Design review: a helical minibinder against a Rieske (2Fe-2S) protein

The target is a Rieske (2Fe-2S) protein, possibly a single domain of it. Proteins of this family hold an iron-sulfur cluster with cysteine and histidine side chains and work in electron transfer. The binder is a 93-residue helical minibinder.

Target sequence: MTEKIKVCHREELELDTRKVISAESGKEIGVFNVDGEYYAVENACPHRGGPVCNGQIQKEIKAEWRGPGNRIEEIISSVPTIACPWHGWEFKLETGEHIGDSQIYVKTYEVVVEDDNVYVIC

Starting binder: MDEYARRFVELLRSGEYEEAREVAREMLKKLGIDADLDEDDLRMLRRAVESRDYSKFYHIFRVHLFGFSGFRDSRKRRALRVLLVKLFERLFQ

Backbone model:
């Protein structure tokens, strides 16, 4: 059975903020507004169970390296991420995947907006 | 620093995570970075080495070490990049 949870009016979820809600199961879900796009992620870091959604909203940094004798070049992408406040494990908000190892992830949920209210489907 | 890098690579490849963790802590301390790569971090690093994915290695090493306040010290960022190049040359050549 899926549950549809009202999070808040869309004006209450401002750019670059999040709101943490509780589902009937007792799990916590963080709902994010980044650059006008909404994301929902379970508030349980797969590392040590930390409150991943209470962490810092960031953008993914990628590296380029042309091999020996060359420096590492960093590129900041537009891909929004969340970094757990306990140990810094960082996950893409869209997919839940850990930036450094896609086999590690947090669960994501669909977000819908109806009549100017934000809902999570879980 | 070269000796620490060589030893870290050897320990990581052999799966000696307790010792690798201590060497990594000492390497980073020499750069003024107080960080701790635990066994979960080190296992991810080893998998990146096995798959020859230097970009994931870079990410795991960099991101998990700097916390959430942002890394503003340009000298520490540069020193870390130099260290990472030394590690890459031993791991991915």
């Amino acid at each position: 059975m899926t549950e549809k949870i009202k999070v808040c009016h869309r004006e209450e979820l401002e750019l670059d903020t999040r709101k943490v809600i509780s589902a009937e199961s007792g799990k916590e879900i963080g709902v994010f507004n980044v650059d006008g796009e909404y994301y929902a992620v379970e508030n349980a870091c797969p590392h040590r169970g930390g409150p991943v959604c209470n962490g810092q909203i960031q953008k993914e940094i990628k590296a380029e390296w042309r091999g020996p004798g060359n420096r590492i070049e960093e590129i900041i992408s537009s891909v929004p991420t969340i970094a757990c406040p306990w140990h810094g494990w960082e996950f893409k908000l869209e997919t839940g995947e850990h930036i450094g190892d896609s086999q590690i992830y947090v669960k994501t949920y669909e977000v819908v907006v109806e009549d100017d209210n934000v809902y999570v489907i879980c | 620093m070269d000796e620490y890098a060589r030893r870290f690579v050897e320990l990581l490849r052999s799966g000696e995570y307790e010792e690798a963790r201590e060497v990594a802590r000492e390497m980073l301390k020499k750069l003024g970075i107080d960080a701790d790569l635990d066994e979960d971090d080190l296992r991810m690093l080893r998998r990146a080495v096995e798959s020859r994915d230097y970009s994931k290695f870079y990410h795991i090493f960099r991101v998990h070490l700097f916390g959430f306040s942002g890394f503003r010290d340009s000298r520490k960022r540069r020193a870390l990049r130099v260290l990472l190049v030394k590690l890459f040359e031993r791991l991915f050549q």

The site combined strands (Gln56 to Glu64, Glu74, Ala83 to Glu90) with loops around His47, Trp65 to Ile72, Pro85 to His87 and His98 to Ile104. It offered exposed rings and aliphatic patches beside charged residues, chiefly Arg48, Glu74 and Asp101. In the starting design, binder helix 3 faced target Trp89, His98, Asp101 and Ile104, helix 4 ran along the strands, and helix 5 covered target Trp65, Pro68 and Ile72. Structures and binding outcomes here are all computed predictions, not laboratory results.

The first candidate carried p.Arg81Ile/p.Phe88Leu, both on helix 5. Arg81 had formed a salt bridge with target Glu74, and Phe88 had packed on target Trp65 and Ile72. Here p.Arg81Ile/p.Phe88Leu was predicted to lower binding, so the starting design remained the running best. Leu88 kept both of its predecessor's contacts, while Ile81 only grazed target Ile72. The lost charge pairing may have contributed, but the two mutations were not separated.

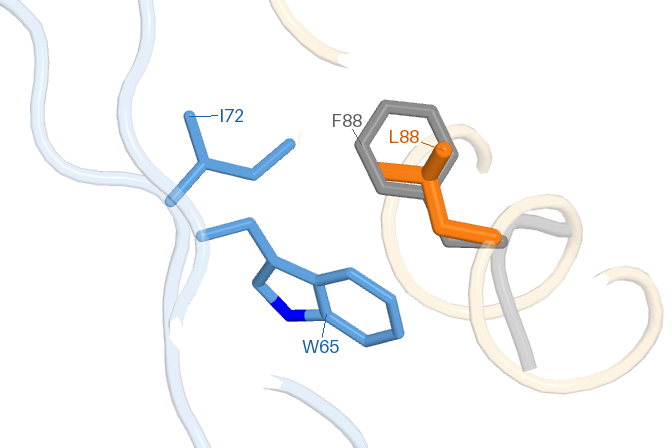
Close-up of p.Phe88Leu, with the old side chain in gray, the new one in orange and target residues Trp65 and Ile72 in blue. Only one of the repeated predictions is pictured each time, with dashes for its possible hydrogen bonds; some don't hold up in repeat predictions, and the text doesn't count them.

The next candidate, again built on the starting design, combined p.Ile60Gln/p.Phe68Gln/p.Phe92Trp. On helix 4, Ile60 had packed on target Gly100 and Phe68 on target Pro85 and Gly88; on helix 5, Phe92 had made only slight contact with target Trp65. Against the target, this variant was predicted to perform far worse than the running best, which was kept. The model did not settle on a reliable placement, so the new contacts cannot be read. Swapping two hydrophobic side chains for polar glutamines may have hurt, though no single mutation can be blamed.

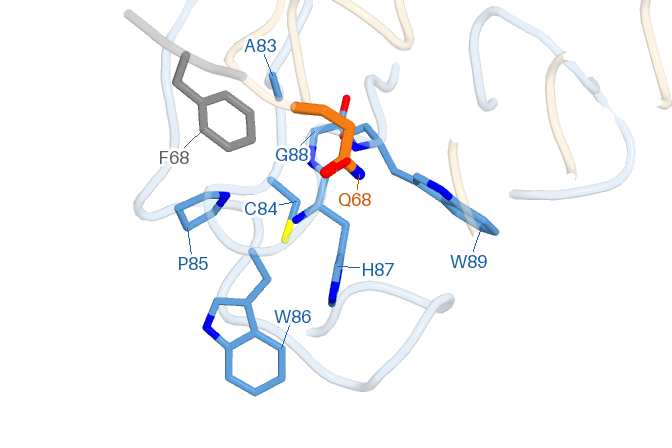
Close-up of p.Phe68Gln, with the variant laid onto the earlier design's pose near target Pro85, Trp86, His87 and Gly88.

Then came p.Ser55Phe on helix 4, where the small serine had only brushed target Ala63. Predicted affinity class for p.Ser55Phe: compromised. The running best did not change. Phe55 packed on target Lys62 and Ala63, so it gained contact without a predicted benefit. A large ring may simply be too bulky here.

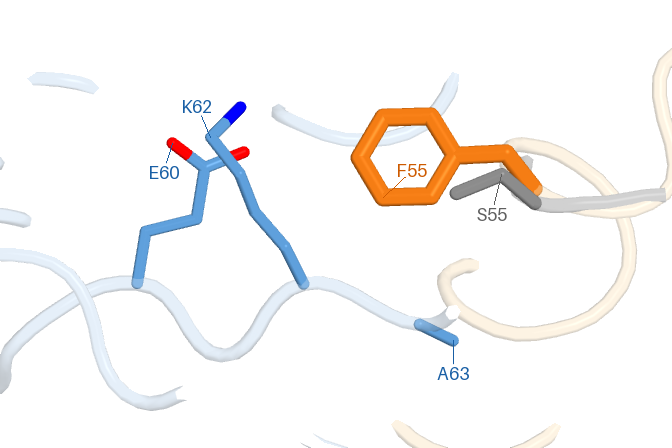
Close-up of p.Ser55Phe beside target Glu60, Lys62 and Ala63.

In the loop before helix 3, p.Asp38Glu lengthened an acidic side chain that had hydrogen-bonded to target His47. Were the binder to take on p.Asp38Glu, the predicted result would be no change in binding, and the running best stayed in place. Glu38 kept the hydrogen bond and added a salt bridge with target Arg48. Both residues carry the same negative charge, which probably explains why they were interchangeable.

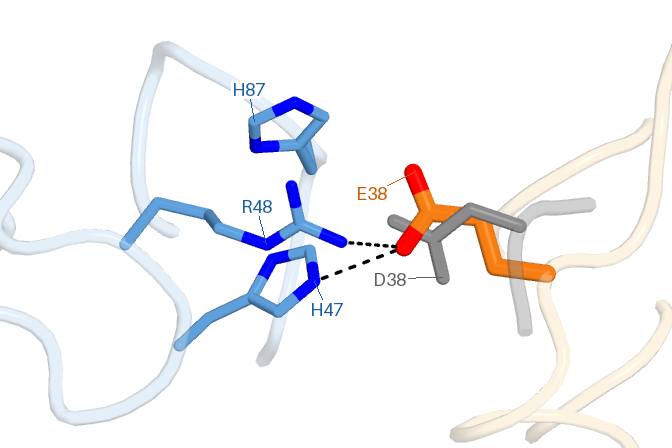
Close-up of p.Asp38Glu near target His47, Arg48 and His87.

On helix 3, p.Asp41Trp replaced an aspartate that had hydrogen-bonded to target Trp89. Here the mutation was predicted to lower binding, and it was not carried forward. Trp41 packed on the same target tryptophan, but the hydrogen bond was gone. Aromatic contact apparently did not make up for the lost polar one.

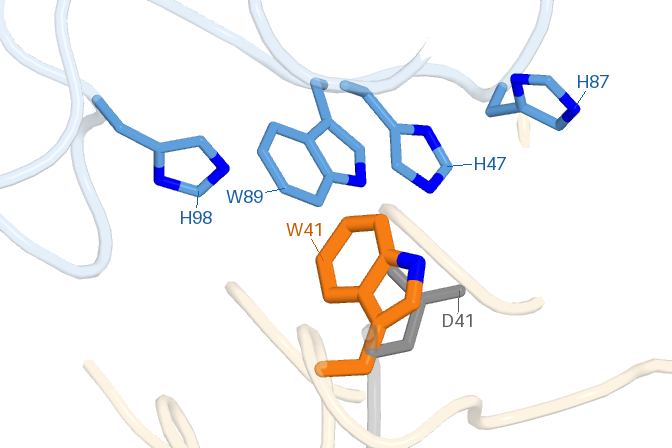
Close-up of p.Asp41Trp near target His47, His87, Trp89 and His98.

The following candidate paired p.Met44Ile on helix 3 with p.Val63Ser on helix 4. Met44 had packed on target Trp89, His98, Asp101 and Ile104; Val63 had lightly touched target Gly88 and Glu90. Against the target, the p.Met44Ile/p.Val63Ser variant was predicted to perform better than the running best, and it took that place. Ile44 packed on target Trp89, Gly100, Asp101 and Ile104, while Ser63 lightly touched target His87 and Gly88. Ile44 kept a hydrophobic side chain against a largely hydrophobic patch, but the gain cannot be divided between the two mutations.

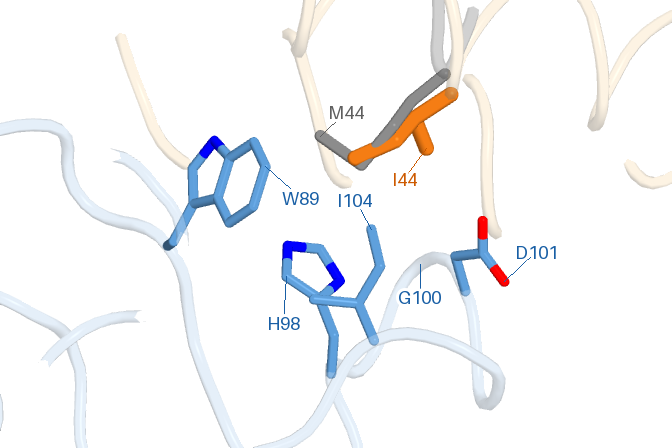
Close-up of p.Met44Ile against target Trp89, His98, Gly100, Asp101 and Ile104.

Built on that new running best, the next candidate carried p.Ile44Leu/p.Tyr58Lys/p.Phe66Trp. Ile44 held the contacts just described. Tyr58, on helix 4, packed on target Ala63, Ile72 and Glu74 and hydrogen-bonded to Glu74; Phe66, on the same helix, had no steady target contact. Predicted affinity class for p.Ile44Leu/p.Tyr58Lys/p.Phe66Trp: severely compromised. The running best was retained. With no reliable placement, the contacts do not explain the loss. Removing the tyrosine ring is one possible cause among three.

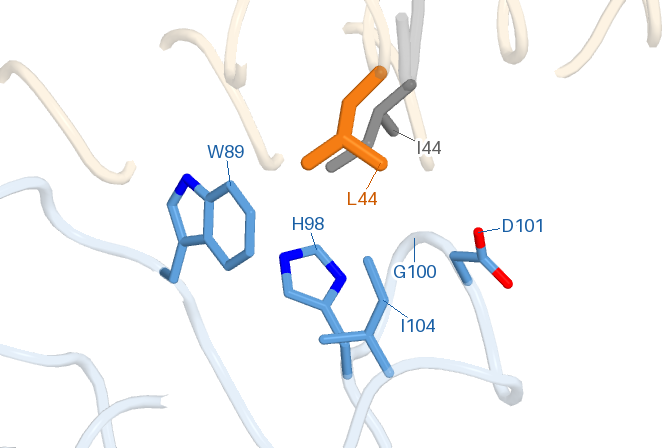
Close-up of p.Ile44Leu near target Trp89, His98, Gly100, Asp101 and Ile104.

On helix 3, p.Arg47Leu was tried alone, at a residue that formed a salt bridge with target Asp101. Were the binder to take on p.Arg47Leu, the predicted result would be a large loss of binding, and the mutation was dropped. The predicted placement was again unreliable. Leucine cannot pair with the negative charge of Asp101, which is the likeliest reason.

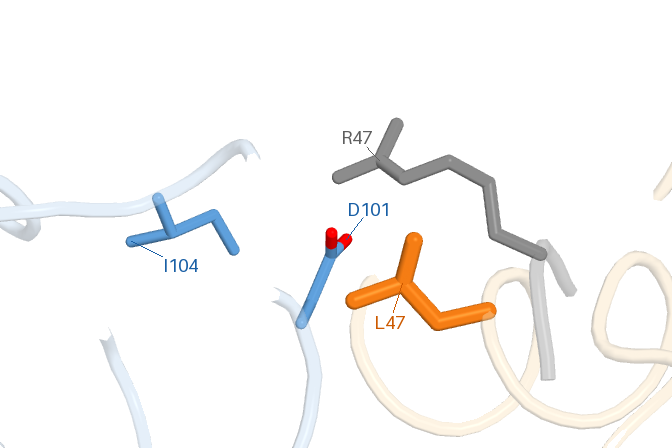
Close-up of p.Arg47Leu near target Asp101 and Ile104.

The loop mutation p.Phe71Trp exchanged one aromatic residue for another where there had been no steady target contact. Here it was predicted to keep binding steady, and the running best was unchanged. Trp71 also made no steady contact, though binder Arg81 now packed on target Glu74. A residue away from the interface would be expected to matter little.

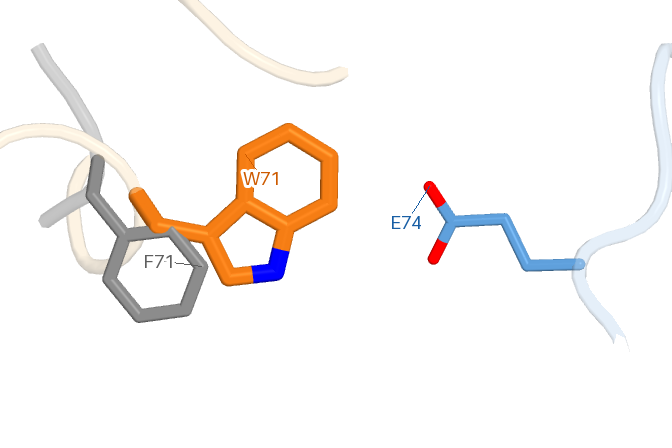
Close-up of p.Phe71Trp, with target Glu74 drawn.

Helix 4 was revisited with p.Phe68Leu. In the running best, Phe68 no longer had a steady target contact. Against the target, the variant was predicted to perform on par with the running best, which stood. Leu68 came only lightly against target Pro85 and Gly88, a contact probably too slight to matter.

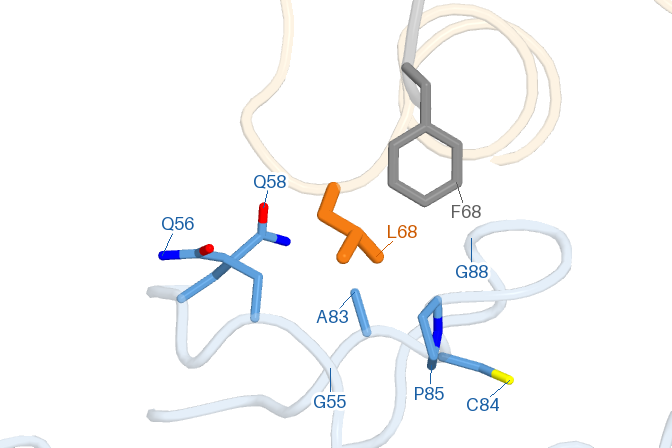
Close-up of p.Phe68Leu, with the old binder laid onto the new pose near target Pro85 and Gly88.

Position 44 was then tested by itself with p.Ile44Thr, replacing the isoleucine that packed on target Trp89, Gly100, Asp101 and Ile104. Predicted affinity class for p.Ile44Thr: strongly compromised. Ile44 was kept. Thr44 packed only on Asp101. Elsewhere, binder Ile60 packed on target Gly100, and the Glu89 side chain hydrogen-bonded to the backbone of target Gly69, without offsetting the loss. Threonine is smaller and more polar than isoleucine, which probably suits this hydrophobic patch poorly.

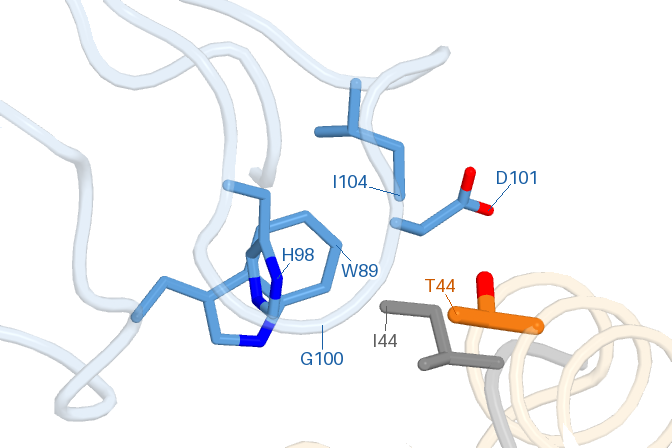
Close-up of p.Ile44Thr near target Trp89, His98, Gly100, Asp101 and Ile104.

Next, p.Phe68Tyr added a hydroxyl to the same helix 4 ring, which still lacked a steady target contact. Were the binder to take on p.Phe68Tyr, the predicted result would be no change in binding, so the running best was left alone. Tyr68 did pack on target Trp86 and His87, and the contacts do not explain why this brought no gain.

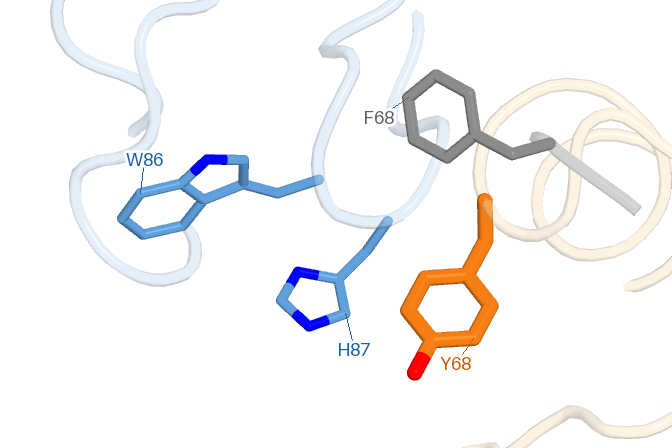
Close-up of p.Phe68Tyr, with the old binder laid onto the new pose near target Trp86 and His87.

One residue earlier on the helix, p.Gly67Val gave a side chain to a glycine that had made no steady target contact. Here the mutation was predicted to raise binding, and the variant became the running best. Val67 packed on target His87 and Gly88, so the likely benefit was hydrophobic contact that glycine could not supply.

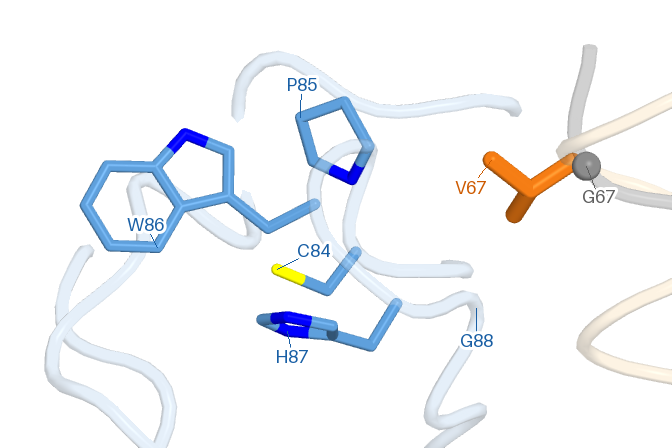
Close-up of p.Gly67Val near target Cys84, Pro85, Trp86, His87 and Gly88.

With Val67 in place, p.Arg47Lys exchanged one positive side chain for another at the salt bridge with target Asp101. Against the target, the variant was predicted to perform better than the running best, and replaced it. Lys47 kept the salt bridge and added a hydrogen bond to target Gln103. Keeping the positive charge was probably essential, and the extra bond may have helped.

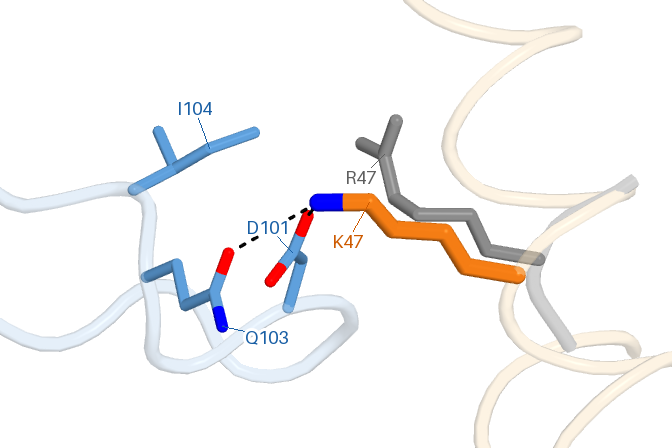
Close-up of p.Arg47Lys near target Asp101, Gln103 and Ile104.

The next candidate added p.Ser51Glu/p.His59Ser/p.Glu89Ile. Ser51, on helix 3, had no steady target contact; His59, on helix 4, packed on target Ile99; Glu89, on helix 5, packed on target Trp65 and Pro68. Predicted affinity class for p.Ser51Glu/p.His59Ser/p.Glu89Ile: improved. This variant became the running best. Glu51 still touched nothing steadily, the Ser59 side chain hydrogen-bonded to the backbone of target Ile61, and Ile89 kept both of Glu89's contacts. Nearby, Ser63 gained a hydrogen bond to the backbone of target Gly88, while Lys47 lost its bond to Gln103. A hydrophobic residue at 89 suits Trp65 and Pro68, but the gain belongs to the set.

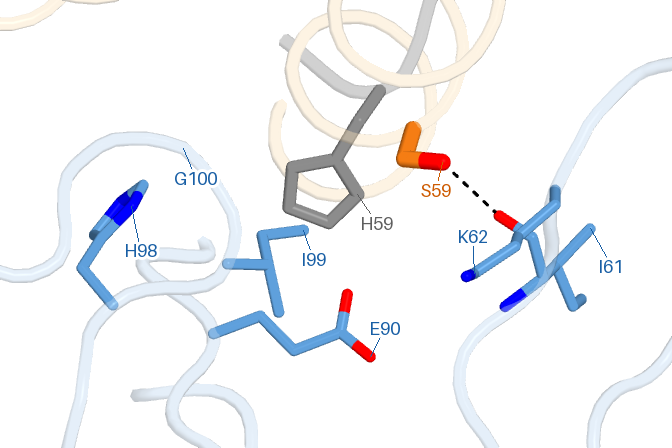
Close-up of p.His59Ser near target Ile61, Lys62, Glu90, His98, Ile99 and Gly100.

Finally, p.Lys56Met replaced a helix 4 lysine that packed on target Gly100. Were the binder to take on p.Lys56Met, the predicted result would be a loss of binding, and Lys56 was kept. Met56 packed on the same glycine, so the contacts do not explain the drop.

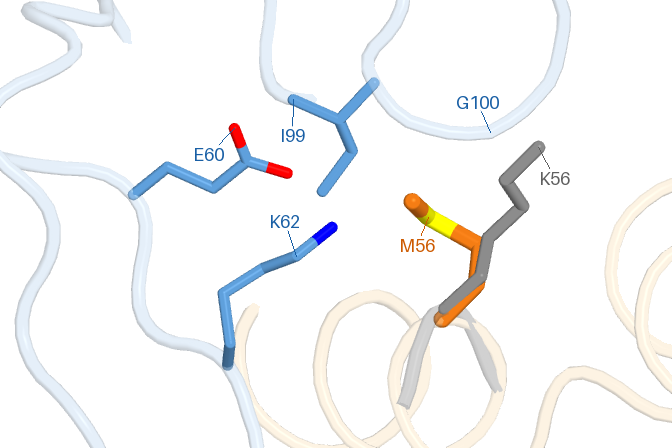
Close-up of p.Lys56Met near target Glu60, Lys62, Ile99 and Gly100.

The overall best was therefore the variant that brought in Glu51, Ser59 and Ile89, on top of Ile44, Ser63, Val67 and Lys47. It was predicted to bind far better than the starting design, with a confidently modelled interface.

Final binder: MDEYARRFVELLRSGEYEEAREVAREMLKKLGIDADLDEDDLRILRKAVEERDYSKFYSIFRSHLFVFSGFRDSRKRRALRVLLVKLFIRLFQ

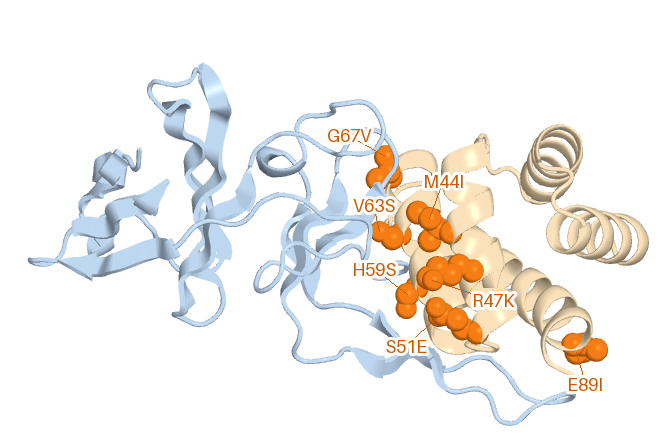
The whole final complex, with the target in pale blue, the binder in pale orange and the side chains that differ from the start as orange spheres.

For this target, the predictions favor a hydrophobic core with charges placed around it. Binder position 44 wants a hydrophobic side chain against Trp89, His98, Gly100 and Ile104: isoleucine served well, and threonine alone was costly. Leucine failed only in a group, so it remains unjudged. Position 47 wants a positive charge facing Asp101, with lysine preferred to arginine and leucine strongly disfavored. Acidic residues suit positions 38 and 41, near His47, Arg48 and Trp89; either acid worked at 38, while tryptophan at 41 did not.

Along the strands, Tyr58, Arg62 and Arg81 gather around Glu74 and are best left alone, although 58 and 81 were changed only alongside other residues and 62 never was. Position 55 favors small serine over phenylalanine, 56 favors lysine over methionine, and 67 favors valine over glycine. Position 68 tolerated phenylalanine, leucine and tyrosine alike. Serines at 59 and 63 and isoleucine at 89 came with predicted gains, but only in company, so their individual worth is open. The main things to avoid are losing the charge opposite Asp101, putting a polar residue at 44, and assuming that more contact, or a bigger ring, means better binding.